Interviewer: The target is small ribosomal subunit protein bS6m from Saccharomyces cerevisiae.

Target sequence: MLYELIGLVRITNSNAPKLEAKELSSTIGKLIIQNRGVVRDIVPMGIRYLPKIMKKDQEKHFRAYHFLMLFDSSAAVQSEILRTLKKDPRVIRSSIVKVDLDKQLDRASSLHRSLGKKSILELVNEDYQSI

Starting nanobody: QVQLVESGGGLVQPGGSLRLSCAASGFGGGPDFQTWVRQAPGKGPEWIADISRDGSTRRDDSTKGRFTISRDNAKNTLYLQMTSLKPEDTALYYCTAFVTDENREPLLGYYRGPGTQVTVSS

A model of the two together, with the target as the first chain:
């Protein structure tokens, strides 16, 4: 099953704002692979201000490093990934949603998709290939 | 810049063998984790095998031992030895790598090559 993970990672060192996001994404990617999953892509979304100050583990955050990860796994592995993220002090917020692309593909023509109704998955694949 | 380039694909008859290569460049300290993945047209990606920094390997039991991952650290090259190939093995094969390097974007620490096509056909 295809899943979309969105993670908001704390920034504890202003001189290295990406460091904890790098460490987290590597940890989660390895965990997915170790459970026979596939990481399709990791998309940096950068430093963004939060719509309100968020508290995590008695720390206040007004900004975070945002990332997106697309991966394939079982539902049990996805649930374990989410549990791991919820317990990680580096993670201010996290969400994982199932992507029903194959179900929508069964109901939509390939022509309709090629005419420019792109998902974030399709946009990520284009950017990856253009490098 | 980190680059992954696969080679060794092509047209092969059933029962044949191929050795895929993934040449890696631009790594300061080498990758933490490398994988082989395949994707057939109209199907989801399928994990095949992986190798960690310490050289530990795993492979998908569904291939019944026909595929073996290995790495030459001196050449920064990952290999997939494929034997007893079947038409069902026809797919795009690509490698991936996780690299934790402080000098790169955190989420550019994941790399994927363009892939090499393997076609098993009479």
């Amino acid at each position: 099953m295809l899943y979309e993970l969105i993670g908001l990672v704390r920034i504890t060192n202003s001189n290295a704002p990406k460091l904890e996001a790098k460490e987290l994404s590597s940890t989660i990617g390895k965990l997915i692979i170790q459970n026979r999953g596939v990481v399709r892509d990791i998309v940096p979304m950068g430093i963004r201000y939060l719509p309100k100050i968020m508290k995590k583990d008695q720390e206040k955050h007004f900004r975070a490093y945002h990332f997106l990860m697309l991966f394939d796994s079982s539902a049990a592995v996805q649930s374990e990934i989410l549990r791991t993220l919820k317990k990680d002090p580096r993670v201010i917020r996290s969400s994982i949603v199932k992507v029903d692309l194959d179900k929508q593909l069964d109901r939509a023509s390939s022509l309709h998709r090629s005419l420019g109704k792109k998902s974030i998955l399709e946009l990520v694949n284009e950017d990856y290939q253009s490098i | 810049q980190v680059q992954l380039v696969e080679s060794g694909g092509g047209l092969v008859q059933p029962g044949g063998s191929l050795r895929l290569s993934c040449a890696a460049s631009g790594f300061g300290g080498g990758p933490d984790f490398q994988t082989w993945v395949r994707q057939a047209p109209g199907k989801g990606p399928e994990w095949i095998a992986d190798i960690s920094r310490d050289g530990s390997t795993r492979r998908d039991d569904s291939t019944k031992g026909r595929f073996t991952i290995s790495r030459d650290n001196a050449k920064n090259t990952l290999y997939l030895q494929m034997t007893s190939l079947k038409p069902e093995d026809t797919a795009l094969y690509y490698c991936t790598a996780f690299v934790t390097d402080e000098n790169r974007e955190p989420l550019l620490g994941y790399y994927r090559g363009p892939g090499t096509q393997v076609t098993v056909s009479s």

Every structure here is predicted, and every binding outcome is inferred from those structures rather than measured. What do F33Y, E105D and L107P do to the nanobody?

Designer: They are predicted to diminish binding greatly. Originally, CDR1's F33 rests against target K30, I33 and Q34. In CDR3, E105 forms a salt bridge with target K18, and L107 meets target P44, Y65 and F67. The mutant cannot be placed reliably, so the cause is unclear. The starting design remains the template, the running best on which each mutant is built.

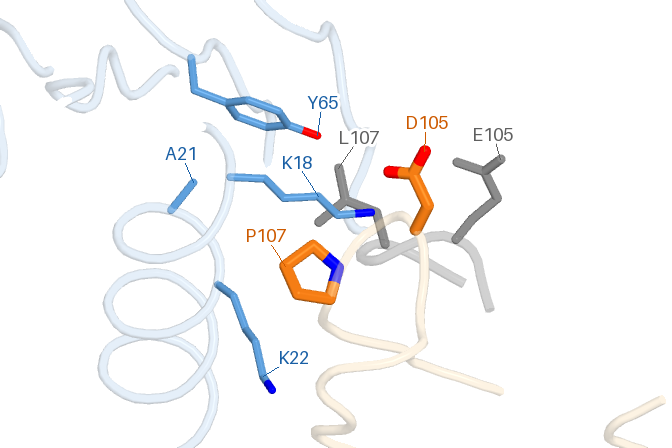
L107P and E105D near target K18, K22 and Y65, with the old binder overlaid on the new pose, old side chains gray, new ones orange and target residues blue. These views use one predicted model apiece and draw its polar contacts as dashes; a bond that most other predictions lack is treated as absent in the text.

Interviewer: What about R58Y with T100N?

Designer: That mutant is far inferior by the score. CDR2's R58 hydrogen-bonds to the backbone of target I33 and Q34, while CDR3's T100 only grazes target K22 and S26. No trustworthy pose emerges, but tyrosine may be unable to reproduce arginine's bonds.

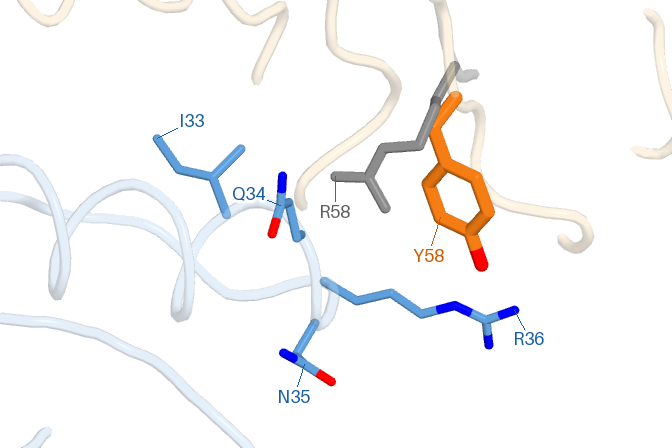
R58Y beside target I33, Q34, N35 and R36.

Interviewer: And E102D with Y111L, both in CDR3?

Designer: These are predicted to be helpful, and both enter the template. E102 contacts target L19 and bonds through its backbone to target K22, whereas the shorter aspartate just brushes that lysine. Binder position 111 has no lasting contact either way. Binder D101 loses its bond to target K22, but L107 gains packing against target A21 and K22, so the benefit may be indirect.

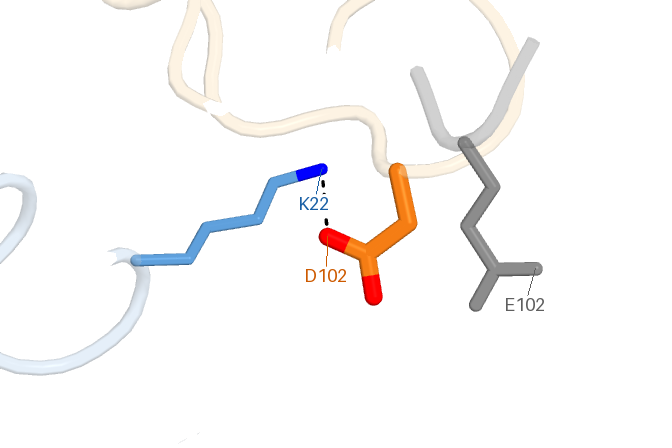
E102D near target K22, with the old binder overlaid.

Interviewer: How do Q34M, E105D and P106V fare?

Designer: Together they are predicted to boost binding, and all are kept. Binder position 34, in CDR1, makes no steady contact before or after. D105 gives up E105's backbone bond to target K22, while V106 trades proline's contact with target K18 for L19, K22 and E23. The pose shifts, and binder L107 gains a backbone-to-backbone bond with target K22 and packing on S25 and S26. Removing proline may let the loop settle along this helix.

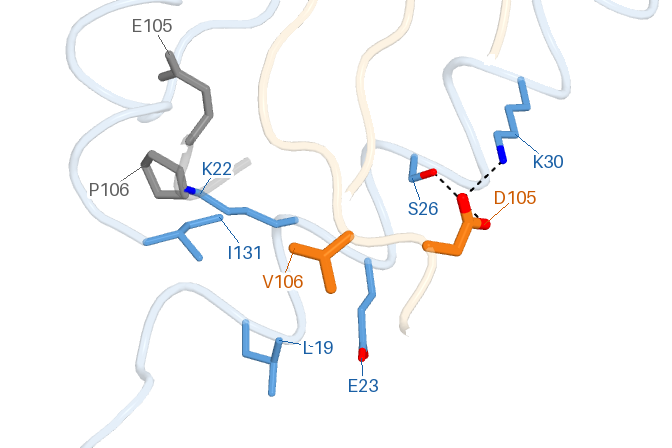
P106V and E105D near target L19, K22, E23 and S26, with the old binder overlaid.

Interviewer: What happens with D105S and L108Y?

Designer: They are predicted to be very harmful. The template's D105 only skims the target helix, and its L108 touches target I131. Lost charge or added aromatic bulk could matter, but the mutant's placement is too uncertain to tell.

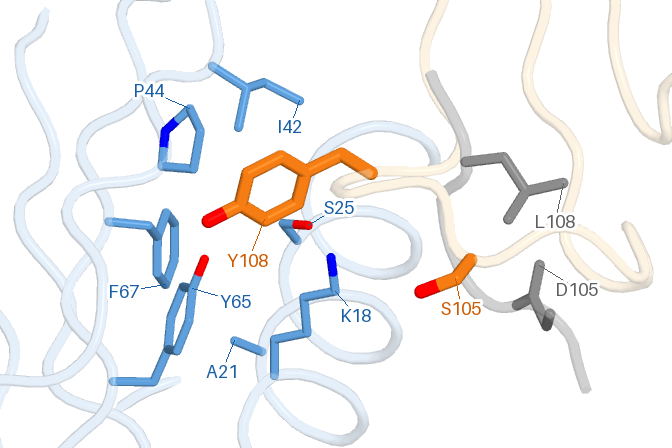
L108Y and D105S with target K18, S25, I42 and Y65.

Interviewer: Suppose the substitutions are R58W, F98A and L108I.

Designer: Predicted binding diminishes sharply, with no dependable pose. CDR3's F98 lies across target S26, G29, K30 and I33, a surface alanine is probably too small to cover. However, the binder also loses R58's hydrogen-bonding group and reshapes the side chain touching target I131, so blame cannot be assigned.

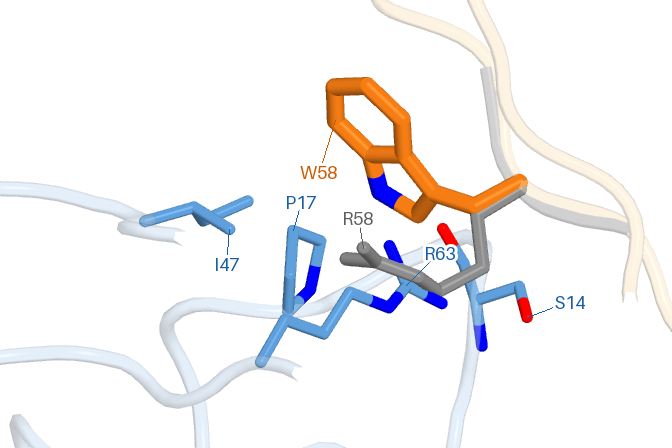
R58W with target S14, P17, I47 and R63, with the old binder overlaid.

Interviewer: What of T100D and Y110V in CDR3?

Designer: By the score, this mutant is far inferior, although D100 turns a glancing contact into a salt bridge with target K22. Y110 bonds to the backbone of target V39 and packs against V39 and I42; valine lacks the hydroxyl and meets target R40 and D41 instead. In the shifted pose, binder R58 also loses its bond to target I33. The new charge pair apparently cannot offset these losses.

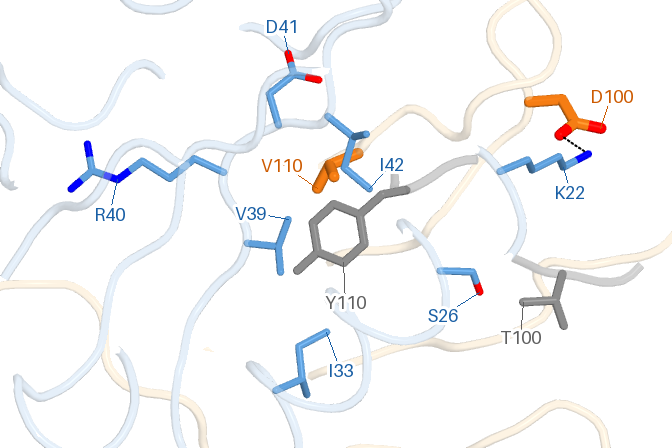
Y110V and T100D with target K22, V39, R40 and D41.

Interviewer: And L107P paired with L108V?

Designer: The pair is predicted to be harmless, with no clear gain, so the template stays. Proline lacks a backbone amide hydrogen, and binder position 107 loses its bond with target K22, moving to target K18 and P44. V108 leaves target I131 for I42 and P44, and its backbone bonds to target S25. These exchanges may roughly cancel.

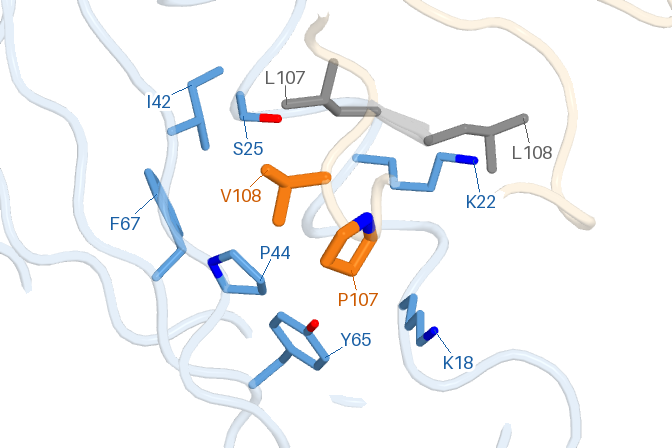
L107P and L108V near target K18, S25, I42 and P44, with the old binder overlaid.

Interviewer: How about F33E, D105A and L107S?

Designer: This mutant is about level by the score and is not adopted. As the pose moves, binder residue 33 switches from target K30 to I33, and A105 loses aspartate's faint contacts. S107 replaces leucine's packing and backbone bond with hydrogen bonds to the backbone of target I42 and V43, which may compensate.

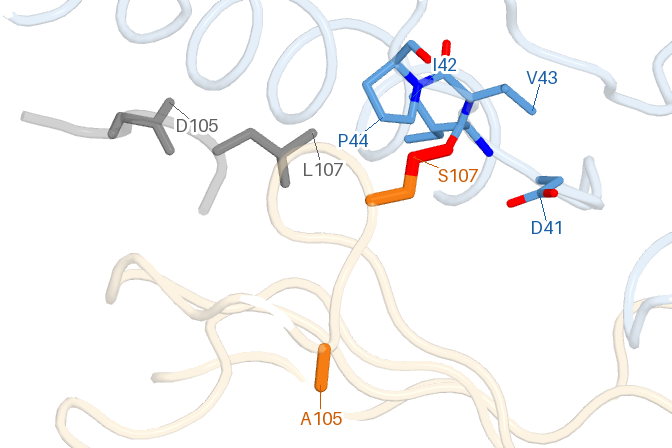
L107S and D105A with target D41, I42, V43 and P44, with the old binder overlaid.

Interviewer: What do G109I and Y110V do?

Designer: They are predicted to be harmful. Isoleucine adds only a light touch on target I42, where glycine has no stable contact. V110 still meets target V39 but lacks tyrosine's hydrogen bond, and the pose shifts, breaking the salt bridge between framework D60 and target R36. Both mutants carrying Y110V suggest that tyrosine matters, though neither isolates it.

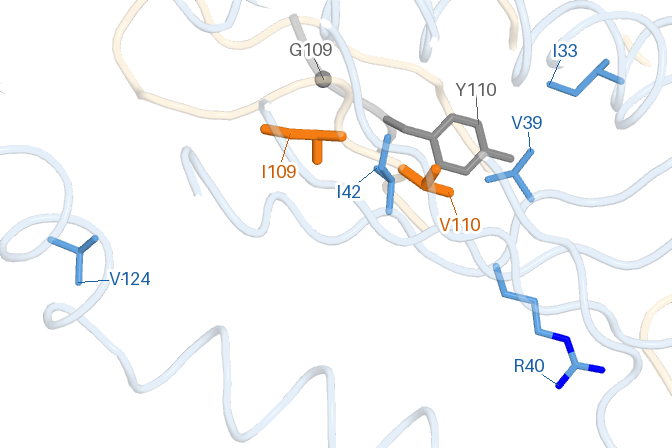
Y110V and G109I beside target V39, R40 and I42.

Interviewer: And R58N, R104P and L108V?

Designer: That combination is inferior by the score. The shorter N58 loses arginine's hold on target I33 and Q34, a plausible cause. P104 newly grazes target K18, and V108 moves from target I131 to I42. Binder D60 again separates from target R36.

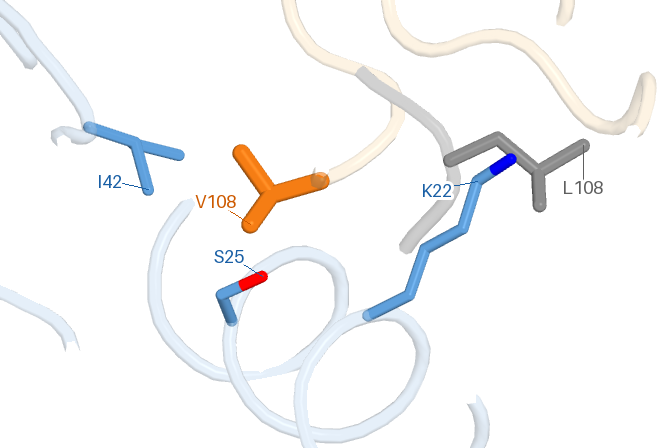
L108V near target K22, S25 and I42, with the old binder overlaid.

Interviewer: What comes of F33Y with L108P?

Designer: The mutant is superior by the score and becomes the template. Y33 keeps phenylalanine's contact with target K30, adds I33, and hydrogen-bonds to target Q34, presumably through its new hydroxyl. P108 leaves target I131 to nestle against S25, S26 and I42. The pose shifts: binder L107 loses its bond with target K22, while the backbones of binder D101 and R104 gain bonds to it. Either substitution, or both, could be responsible.

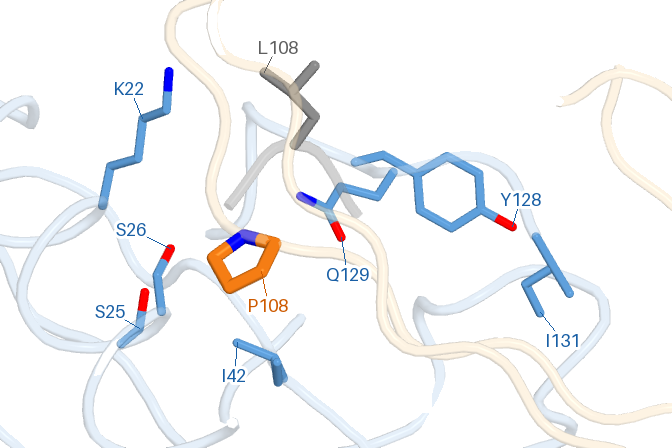
L108P with target S25, S26, I42 and I131.

Interviewer: How do T100Y and D102K compare?

Designer: They are predicted to be slightly harmful. Y100 packs against target K22 and S26, where threonine only skims the helix, and K102, like aspartate, hardly reaches target K22. Binder P108 loses target I42. That loss, or repulsion between the lysines, might explain the small decline.

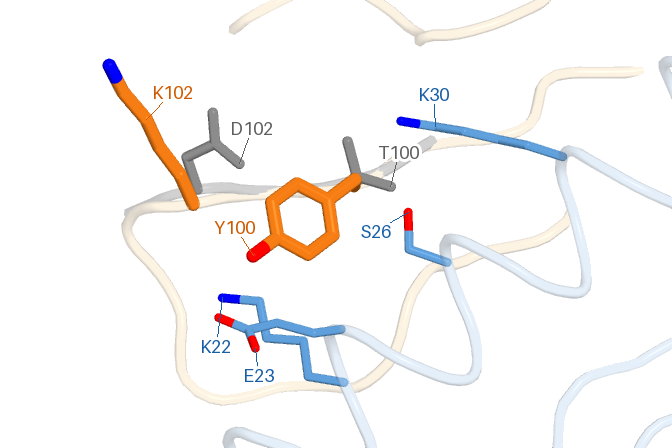
T100Y and D102K near target K22, E23, S26 and K30.

Interviewer: And F98R with D105Q?

Designer: These are predicted to diminish binding severely. The template's F98 covers target S26, G29, K30, I33 and I42, while its D105 touches target K18 and bonds to it through the backbone. The new pose is unreliable, but a positive arginine probably suits neither the isoleucines nor the nearby lysine.

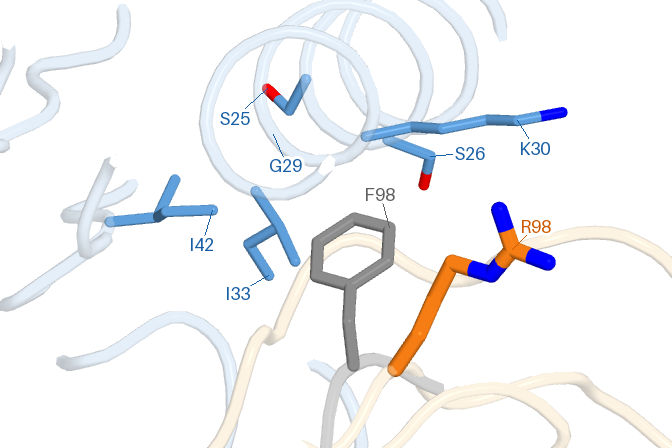
F98R with target S26, G29, K30, I33 and I42.

Interviewer: Which design is best overall?

Designer: The one carrying F33Y, Q34M, E102D, E105D, P106V, L108P and Y111L. It is far superior to the start by the score, with a confidently predicted interface.

Final sequence: QVQLVESGGGLVQPGGSLRLSCAASGFGGGPDYMTWVRQAPGKGPEWIADISRDGSTRRDDSTKGRFTISRDNAKNTLYLQMTSLKPEDTALYYCTAFVTDDNRDVLPGYLRGPGTQVTVSS

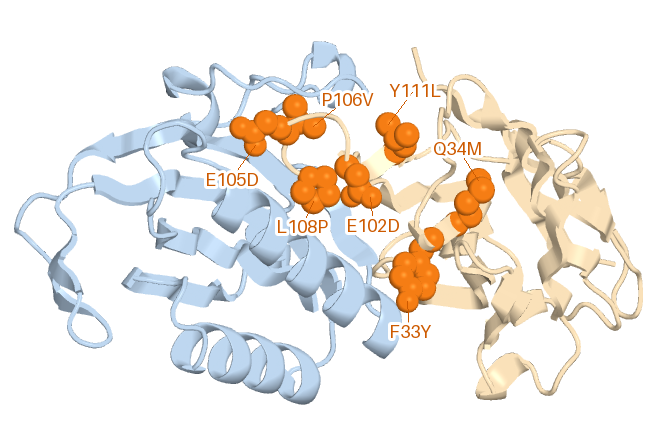
The whole final complex, with the target pale blue, the binder pale orange and side chains that differ from the start as orange spheres.

Interviewer: So what does this target want from a binder?

Designer: The predictions favor aromatic rings against the target helix around K30 and I33: phenylalanine at binder position 98 and tyrosine at 33. They also favor long side chains that hydrogen-bond to the target backbone, namely binder R58 and Y110. Every mutant replacing F98, R58 or Y110 is inferior by the score, so such replacements look best avoided, although each comes with other substitutions.

Acidic binder residues D32 and D60 pair with target K30 and R36, while framework V37, P45 and W47 provide nonpolar packing around target V38 and R36; alternatives there are untested.

CDR3 is more adaptable around positions 105 to 108. The favored loop offers backbone hydrogen bonds to target K18 and K22 and sets nonpolar L107 and P108 against target I42. Context matters, however: F33Y, E105D and L107P are predicted to be very harmful together, yet each appears in a helpful or harmless mutant. The predictions favor reshaping this loop while preserving the aromatic and hydrogen-bonding anchors around it.